Mutating a minibinder against a Streptomyces alpha/beta hydrolase

The target is an alpha/beta hydrolase from Streptomyces, possibly a single domain of the protein.

Target sequence: MVVAHSLGTVVAYEALCAERRHRDLTLVTLGSPLGIRNLVLDRLDPAPLSGRARWPGAVRAWTNVADGSDVVALVPELAPAFGEAVRDVRVHNGTHAHDARPYLTAAETGRAIAEALGMPGA

The starting binder has 67 residues: QNFLIIRIEREPDGAYVSVPVDDASKDVFLPAGSTRVEPVSDDVSVSIDRGVVVIFIGDDPVITIPA

Here is the predicted structure of the unmutated complex.
């Protein structure tokens, strides 16, 4: 599985679109700018077609985690641009809404990691 | 401009943790029966003890993978 935060989500998305050897990876994106039109979404490689971004072929499951106060996650829901199979999840990180640490320690993130690794939720 | 990408795989014989560094990746394998702490990158380290894997950013535990 792959966990990525902030601009790391752009790097991970493009790498997973180019990946030829894996087809069953789980992706978890945290505080992602991927949905921001013109600045990020429309500049991705591969580029979106008619506002629809390519689903990364290496990915079997994608959970996107966003705090509504995170200014980097300006478009907190990715399913509209990347496909209905994206599981968009909202969290509340407190005063450091974009920081990696509260995102990583959020219960929702922990569940997505446990599911991806084939582990019971306790 | 620091950003985080962590790859994690769990196998019966241990855990695999990978972090990109420049144009490559730093890869660490942690055998299930071992007790160790390994650096993965400047900011990321990983421990295993009795099957429990913990990933750190600096000194902060951020991901715990139970046995």
């Amino acid at each position: 599985m792959v966990v990525a935060h902030s601009l790391g989500t752009v790097v991970a998305y493009e790498a997973l679109c180019a990946e030829r050897r894996h087809r069953d990876l789980t992706l978890v994106t945290l505080g992602s700018p991927l949905g921001i039109r013109n600045l990020v979404l429309d500049r991705l490689d591969p580029a979106p077609l008619s506002g629809r971004a390519r689903w990364p072929g290496a990915v079997r499951a994608w959970t996107n985690v966003a705090d509504g106060s995170d200014v980097v996650a300006l478009v907190p829901e990715l399913a509209p641009a990347f496909g209905e199979a994206v599981r968009d999840v909202r969290v509340h990180n407190g005063t450091h809404a974009h920081d990696a640490r509260p995102y990583l320690t959020a219960a929702e993130t922990g569940r997505a990691i446990a599911e991806a690794l084939g582990m019971p939720g306790a | 401009q620091n950003f985080l990408i962590i790859r994690i795989e769990r196998e019966p014989d241990g855990a695999y943790v990978s972090v990109p560094v420049d144009d490559a990746s730093k890869d660490v394998f942690l055998p299930a029966g071992s007790t160790r702490v390994e650096p993965v990158s400047d900011d990321v380290s990983v421990s295993i003890d009795r099957g429990v894997v913990v990933i750190f950013i600096g000194d902060d535990p951020v991901i715990t993978i139970p046995a």

The site comprises the target's strand from Met1 to His5 and nearby helical residues, including Gly8, Val11, Arg101, Leu104 and Leu117. The binder's first strand pairs with that strand through backbone hydrogen bonds, while its last two strands lie against the region from target Arg101 to Met119.

Every verdict on binding comes from a predicted interface, so structures and outcomes alike are computed, not measured. Each variant is made from the best design so far, the incumbent, and compared with it.

With F3Q+I8L, the predicted affinity of the binder for the target rises. In a binder loop, Phe3 lay against target Leu7, Gly8 and Val11, whereas the polar Gln3 only grazes target His5 and Gly8. Binder Leu8 keeps the backbone bond to target Met1 and packs against that residue instead of Leu117. Binder Asn2 gains a backbone bond to target Leu7, so extended pairing may explain the gain. Both mutations are kept.

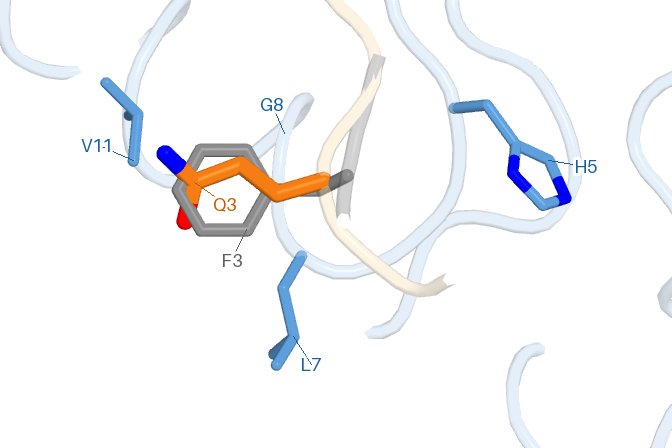
F3Q beside target His5, Leu7, Gly8 and Val11, with the old side chain gray, the new one orange and target residues blue. The close-ups each come from a single predicted structure, whose polar contacts are dashed; a bond that most other predictions lack is treated as absent in the text.

The Q3L+I6E variant is set against the incumbent, and its predicted binding is far inferior. No reliable bound arrangement emerges. Binder Ile6 paired with target Val3 through the backbone, and a charged glutamate may suit this largely nonpolar site poorly, though Leu3 could contribute.

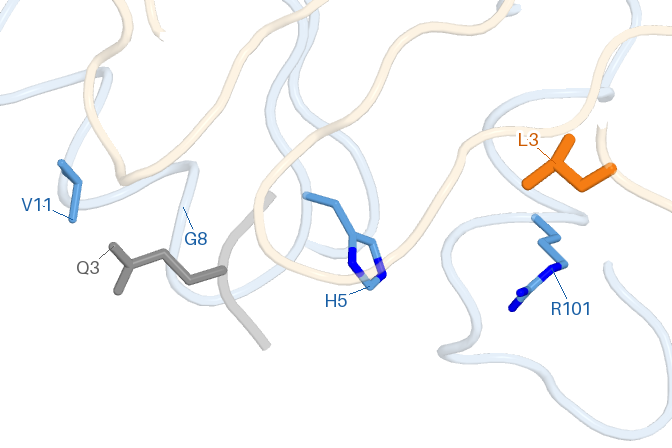
Q3L overlaid on the earlier pose, near target His5, Gly8, Val11 and Arg101.

Following V21A+D60E+A67L, the target is expected to be bound better than by the incumbent. The longer binder Glu60 preserves the salt bridge that Asp60 made with target Arg101. Binder Ala21 and Leu67 make no lasting contact. Elsewhere, binder Leu8 reaches target Leu117, and binder Arg10 bonds to the backbone of target Gly118 and touches Met119, which binder Ile65 leaves. These shifts may explain the gain, and all three mutations carry forward.

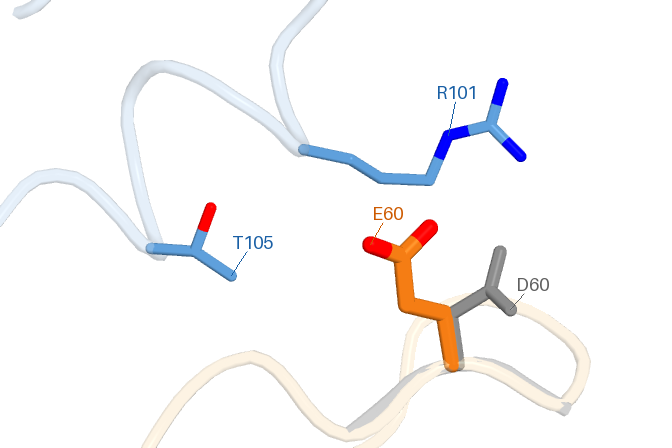
D60E beside target Arg101 and Thr105.

Introduced into the incumbent, L4W+L8V+E9Y produces a large loss in predicted binding. In the binder's first strand, Trp4 adds packing against target His5, Ala100 and Leu104, and Tyr9 reaches target His22 and Leu25. The shorter binder Val8, however, loses its packing on target Met1 and Leu117, and the hydrogen bonds from binder Asn2 and Arg10 disappear. The new aromatic contacts apparently cannot compensate.

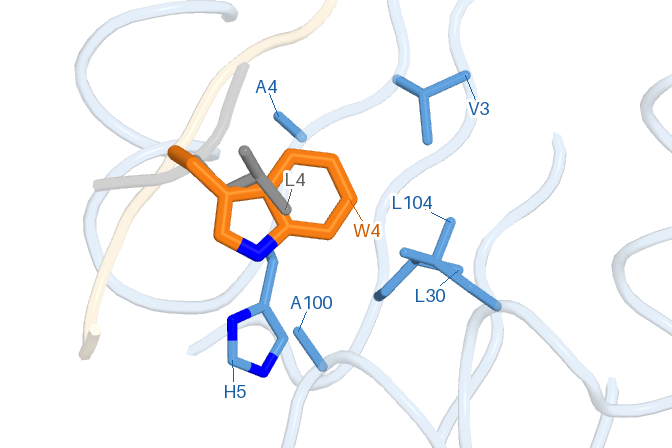
L4W near target His5, Ala100 and Leu104.

With P20I+R36Q+P39R, the computed affinity rises. None of these binder positions, in the second and fourth strands, touches the target consistently before or after. The effect is presumably indirect: binder Arg7 gains a salt bridge with target Glu19, and binder Arg10 moves its hydrogen bond from the backbone of target Gly118 to that of Leu117, while some packing by binder Gln3 and Leu8 is lost. This variant becomes the incumbent.

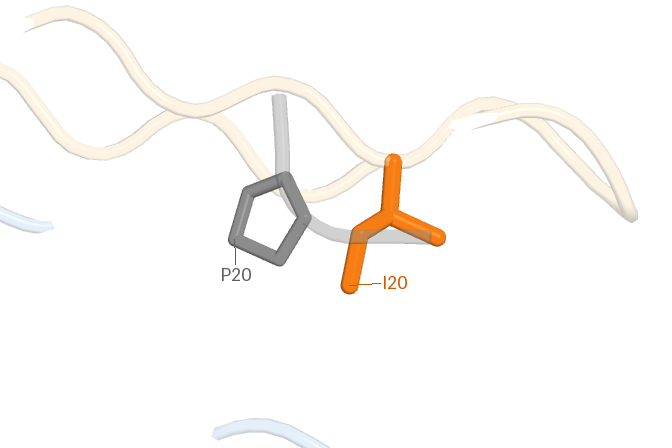
P20I, with no target residue close enough to draw.

The L4A+E9I+R10K variant proves far inferior to the incumbent in modelled binding. Binder Ala4 retains the backbone bond to target His5, and binder Ile9 just brushes target Met1 and Leu25. Lys10, lacking arginine's broad hydrogen-bonding group, loses the bond to target Leu117. Binder Gln3, Leu8 and Val62 also shed contacts, suggesting a generally looser fit.

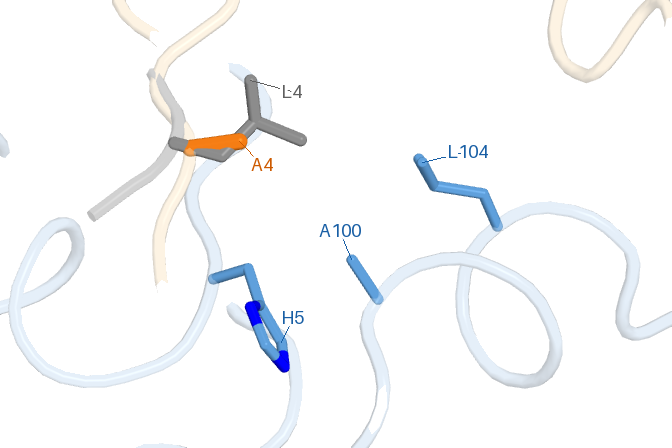
L4A near target His5, Ala100 and Leu104.

Following L8P+R10F+I57L, the target is predicted to be bound far worse than by the incumbent. Proline has no amide hydrogen, and binder Pro8 loses the backbone bond to target Met1, along with the packing on Leu117. Binder Phe10 rests against target Leu117 but no longer bonds to it. In the binder's sixth strand, Leu57 adds contact with target Ala100 and a backbone bond to Arg101, which probably cannot offset the damaged pairing.

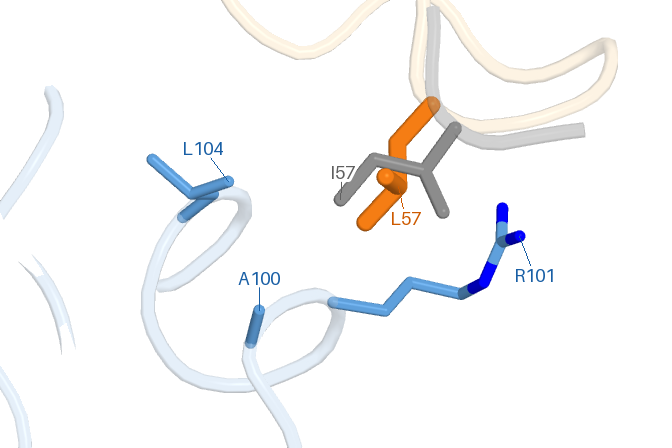
I57L beside target Ala100, Arg101 and Leu104.

Introduced into the incumbent, Q3M+Q36R+F56L produces no net change in predicted binding. Binder Met3 extends the contact with target Gly8 to Val11, while binder positions 36 and 56 stay clear of the target. Binder Leu8 and Arg10 gain packing, but the salt bridge from binder Arg7 to target Glu19 is lost. These changes may cancel, and the incumbent stays.

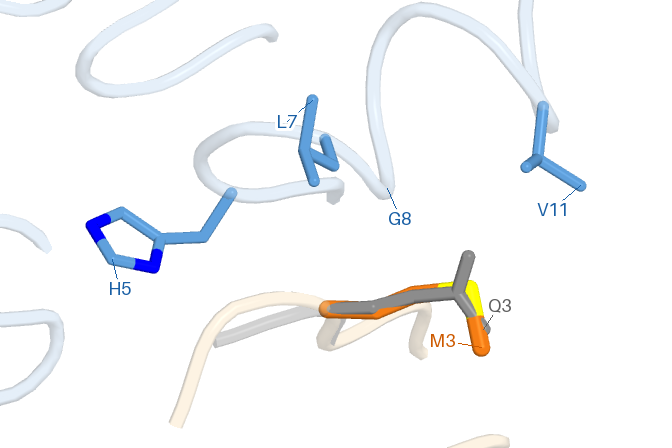
Q3M beside target His5, Leu7, Gly8 and Val11.

With Q3A+E9P+I65T, the predicted affinity falls sharply. The complex cannot be modelled with confidence. Binder Glu9 had no stable contact, but proline there could distort the pairing strand. In the binder's last strand, Thr65 puts a smaller, polar group where isoleucine met target Leu117, and Ala3 shortens the side chain that touched target Gly8.

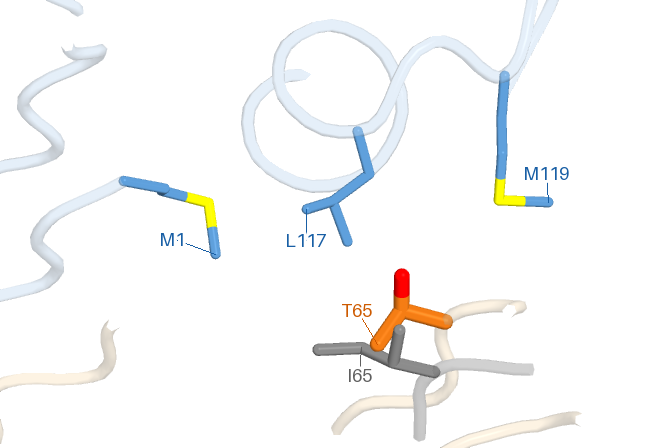
I65T near target Met1, Leu117 and Met119.

Set against the incumbent, the I6L+I57Q+I65V variant is far inferior in computed binding. Binder Leu6 still pairs with target Val3, binder Val65 still meets target Leu117, and binder Gln57 adds hydrogen bonds to target Arg101. The contacts do not explain the loss. Isoleucine's bulk and preference for strands may matter at one or more of these positions.

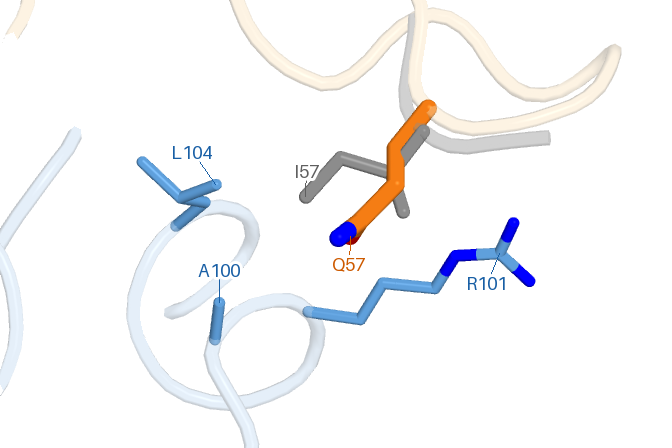
I57Q beside target Ala100, Arg101 and Leu104.

Following L8R+R10N+V62L, the target is expected to be bound far worse. No dependable placement of the binder is found. Arg8 brings charge to where binder Leu8 met the nonpolar target Leu117, and Asn10 may be too short to reach that residue's backbone. Leu62 might also crowd the spot valine filled against target Arg101, Leu104 and Thr105.

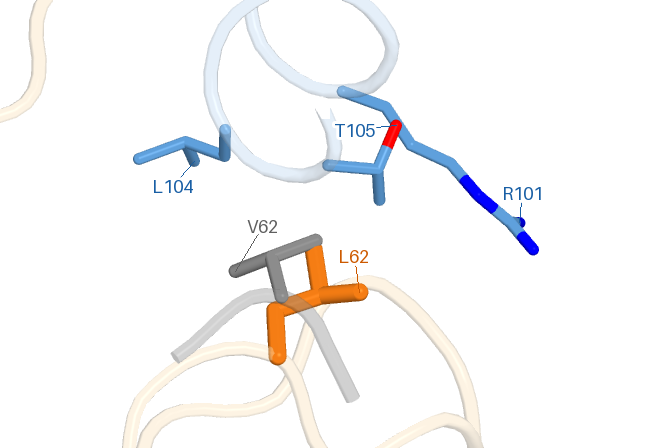
V62L beside target Arg101, Leu104 and Thr105.

Introduced into the incumbent, L4I+I5L+I6K produces a large predicted loss in binding. The binder's position becomes uncertain. These residues form the middle of its pairing strand, where Leu4 and Ile6 bonded to target His5 and Val3, and Ile5 lay against target Gly8 and Val11. Lysine's charge is a plausible cause, but the two changes of shape cannot be cleared.

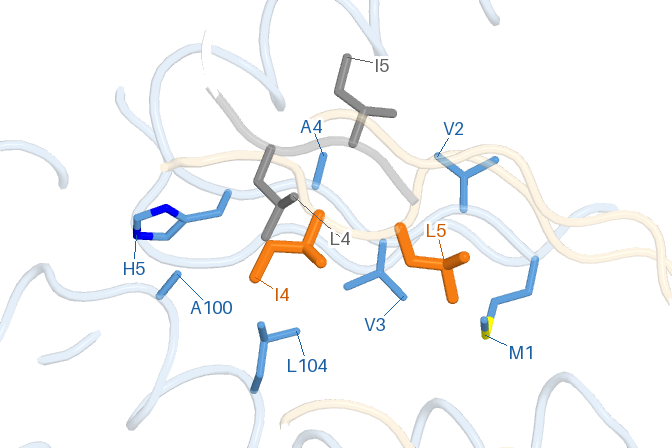
I5L and L4I overlaid on the earlier pose, near target Met1 to His5, Ala100 and Leu104.

With Q3L+I5K+L8M, the modelled affinity falls steeply. There is no trustworthy complex to inspect. Binder Lys5 would place a charge against target Gly8 and Val11, which offer it no partner. The effects of Leu3, near target Gly8, and the flexible Met8, near target Leu117, cannot be separated from this.

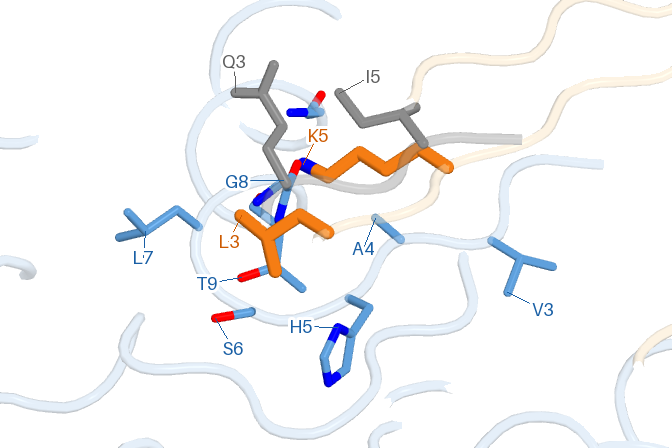
I5K and Q3L overlaid on the earlier pose, near target His5, Leu7, Gly8 and Ala12.

The R7I+R10Q+I65L variant is compared with the incumbent, and its predicted binding is inferior. Binder Ile7 still touches target Val2 but cannot form the salt bridge with Glu19. Binder Gln10 loses the hydrogen bond to target Leu117. Binder Leu65 keeps its contact with that residue, while binder Leu8 shifts from it to target Met1. The two lost polar links are a likely explanation.

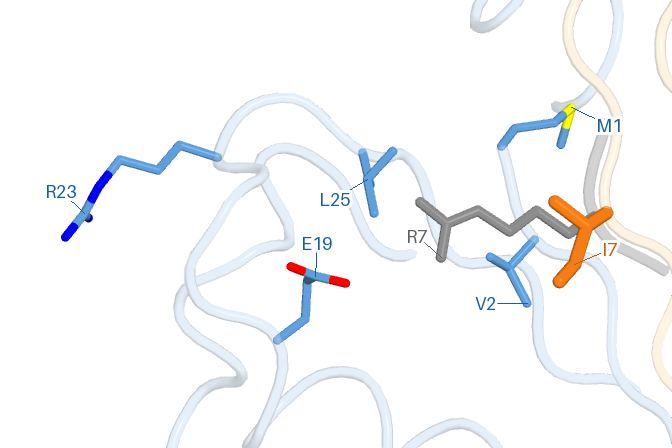
R7I near target Val2, Glu19 and Arg23.

Following Q3F+L8I, the target is predicted to be bound worse than by the incumbent. This restores two starting residues. Binder Phe3 again covers target Leu7, Gly8 and Val11, while Ile8 keeps its backbone bond but packs on target Met1 instead of Leu117. The Gln3 and Leu8 pair is thus favored in two backgrounds, though neither residue is tested alone.

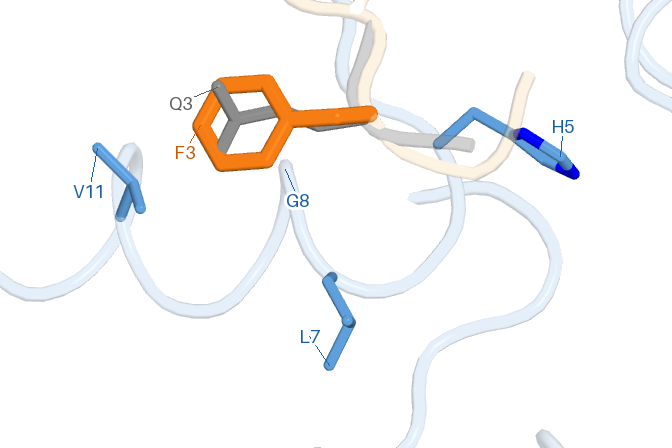
Q3F beside target His5, Leu7, Gly8 and Val11.

Introduced into the incumbent, I6N+L8F+E9R produces a large loss in computed binding. No convincing docked structure results. On the binder, Asn6 is polar and a poor strand former, Phe8 may be too bulky beside target Met1 and Leu117, and Arg9 reverses a charge. Any of these could unsettle the pairing.

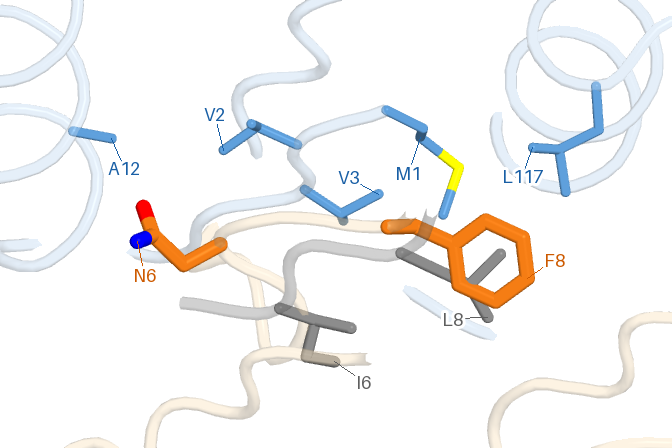
L8F and I6N overlaid on the earlier pose, near target Met1, Val3 and Leu117.

The best design overall carries F3Q+I8L+P20I+V21A+R36Q+P39R+D60E+A67L. Its interface is modelled with confidence, and its predicted binding is far better than that of the start.

Final sequence: QNQLIIRLEREPDGAYVSVIADDASKDVFLPAGSTQVERVSDDVSVSIDRGVVVIFIGDEPVITIPL

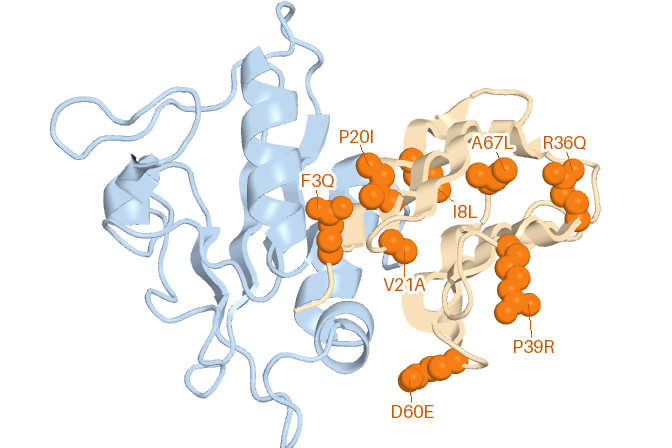
The final complex, with the target pale blue, the binder pale orange and side chains that differ from the start as orange spheres.

The predictions favor a binder that extends the target's sheet, with Leu4, Ile6 and Leu8 bonding to the backbone of target His5, Val3 and Met1. They also favor nonpolar side chains of moderate size: binder Ile5 against target Gly8 and Val11, Leu8 and Ile65 against target Leu117, Ile57 against target Arg101, and Val62 and Ile63 against target Leu104. Around these, binder Glu60 and Arg7 complement the charges of target Arg101 and Glu19, and binder Arg10 reaches the target backbone at Leu117. Binder position 3 appears not to need an aromatic ring.

The predictions disfavor proline in the pairing strand, charge at binder positions 5, 6 and 8, and replacement of Ile6 or Arg10. Even conservative swaps at the interface often accompany predicted losses, and added contacts do not guarantee a gain. Because the mutations always come in groups, these preferences for individual positions remain inferences.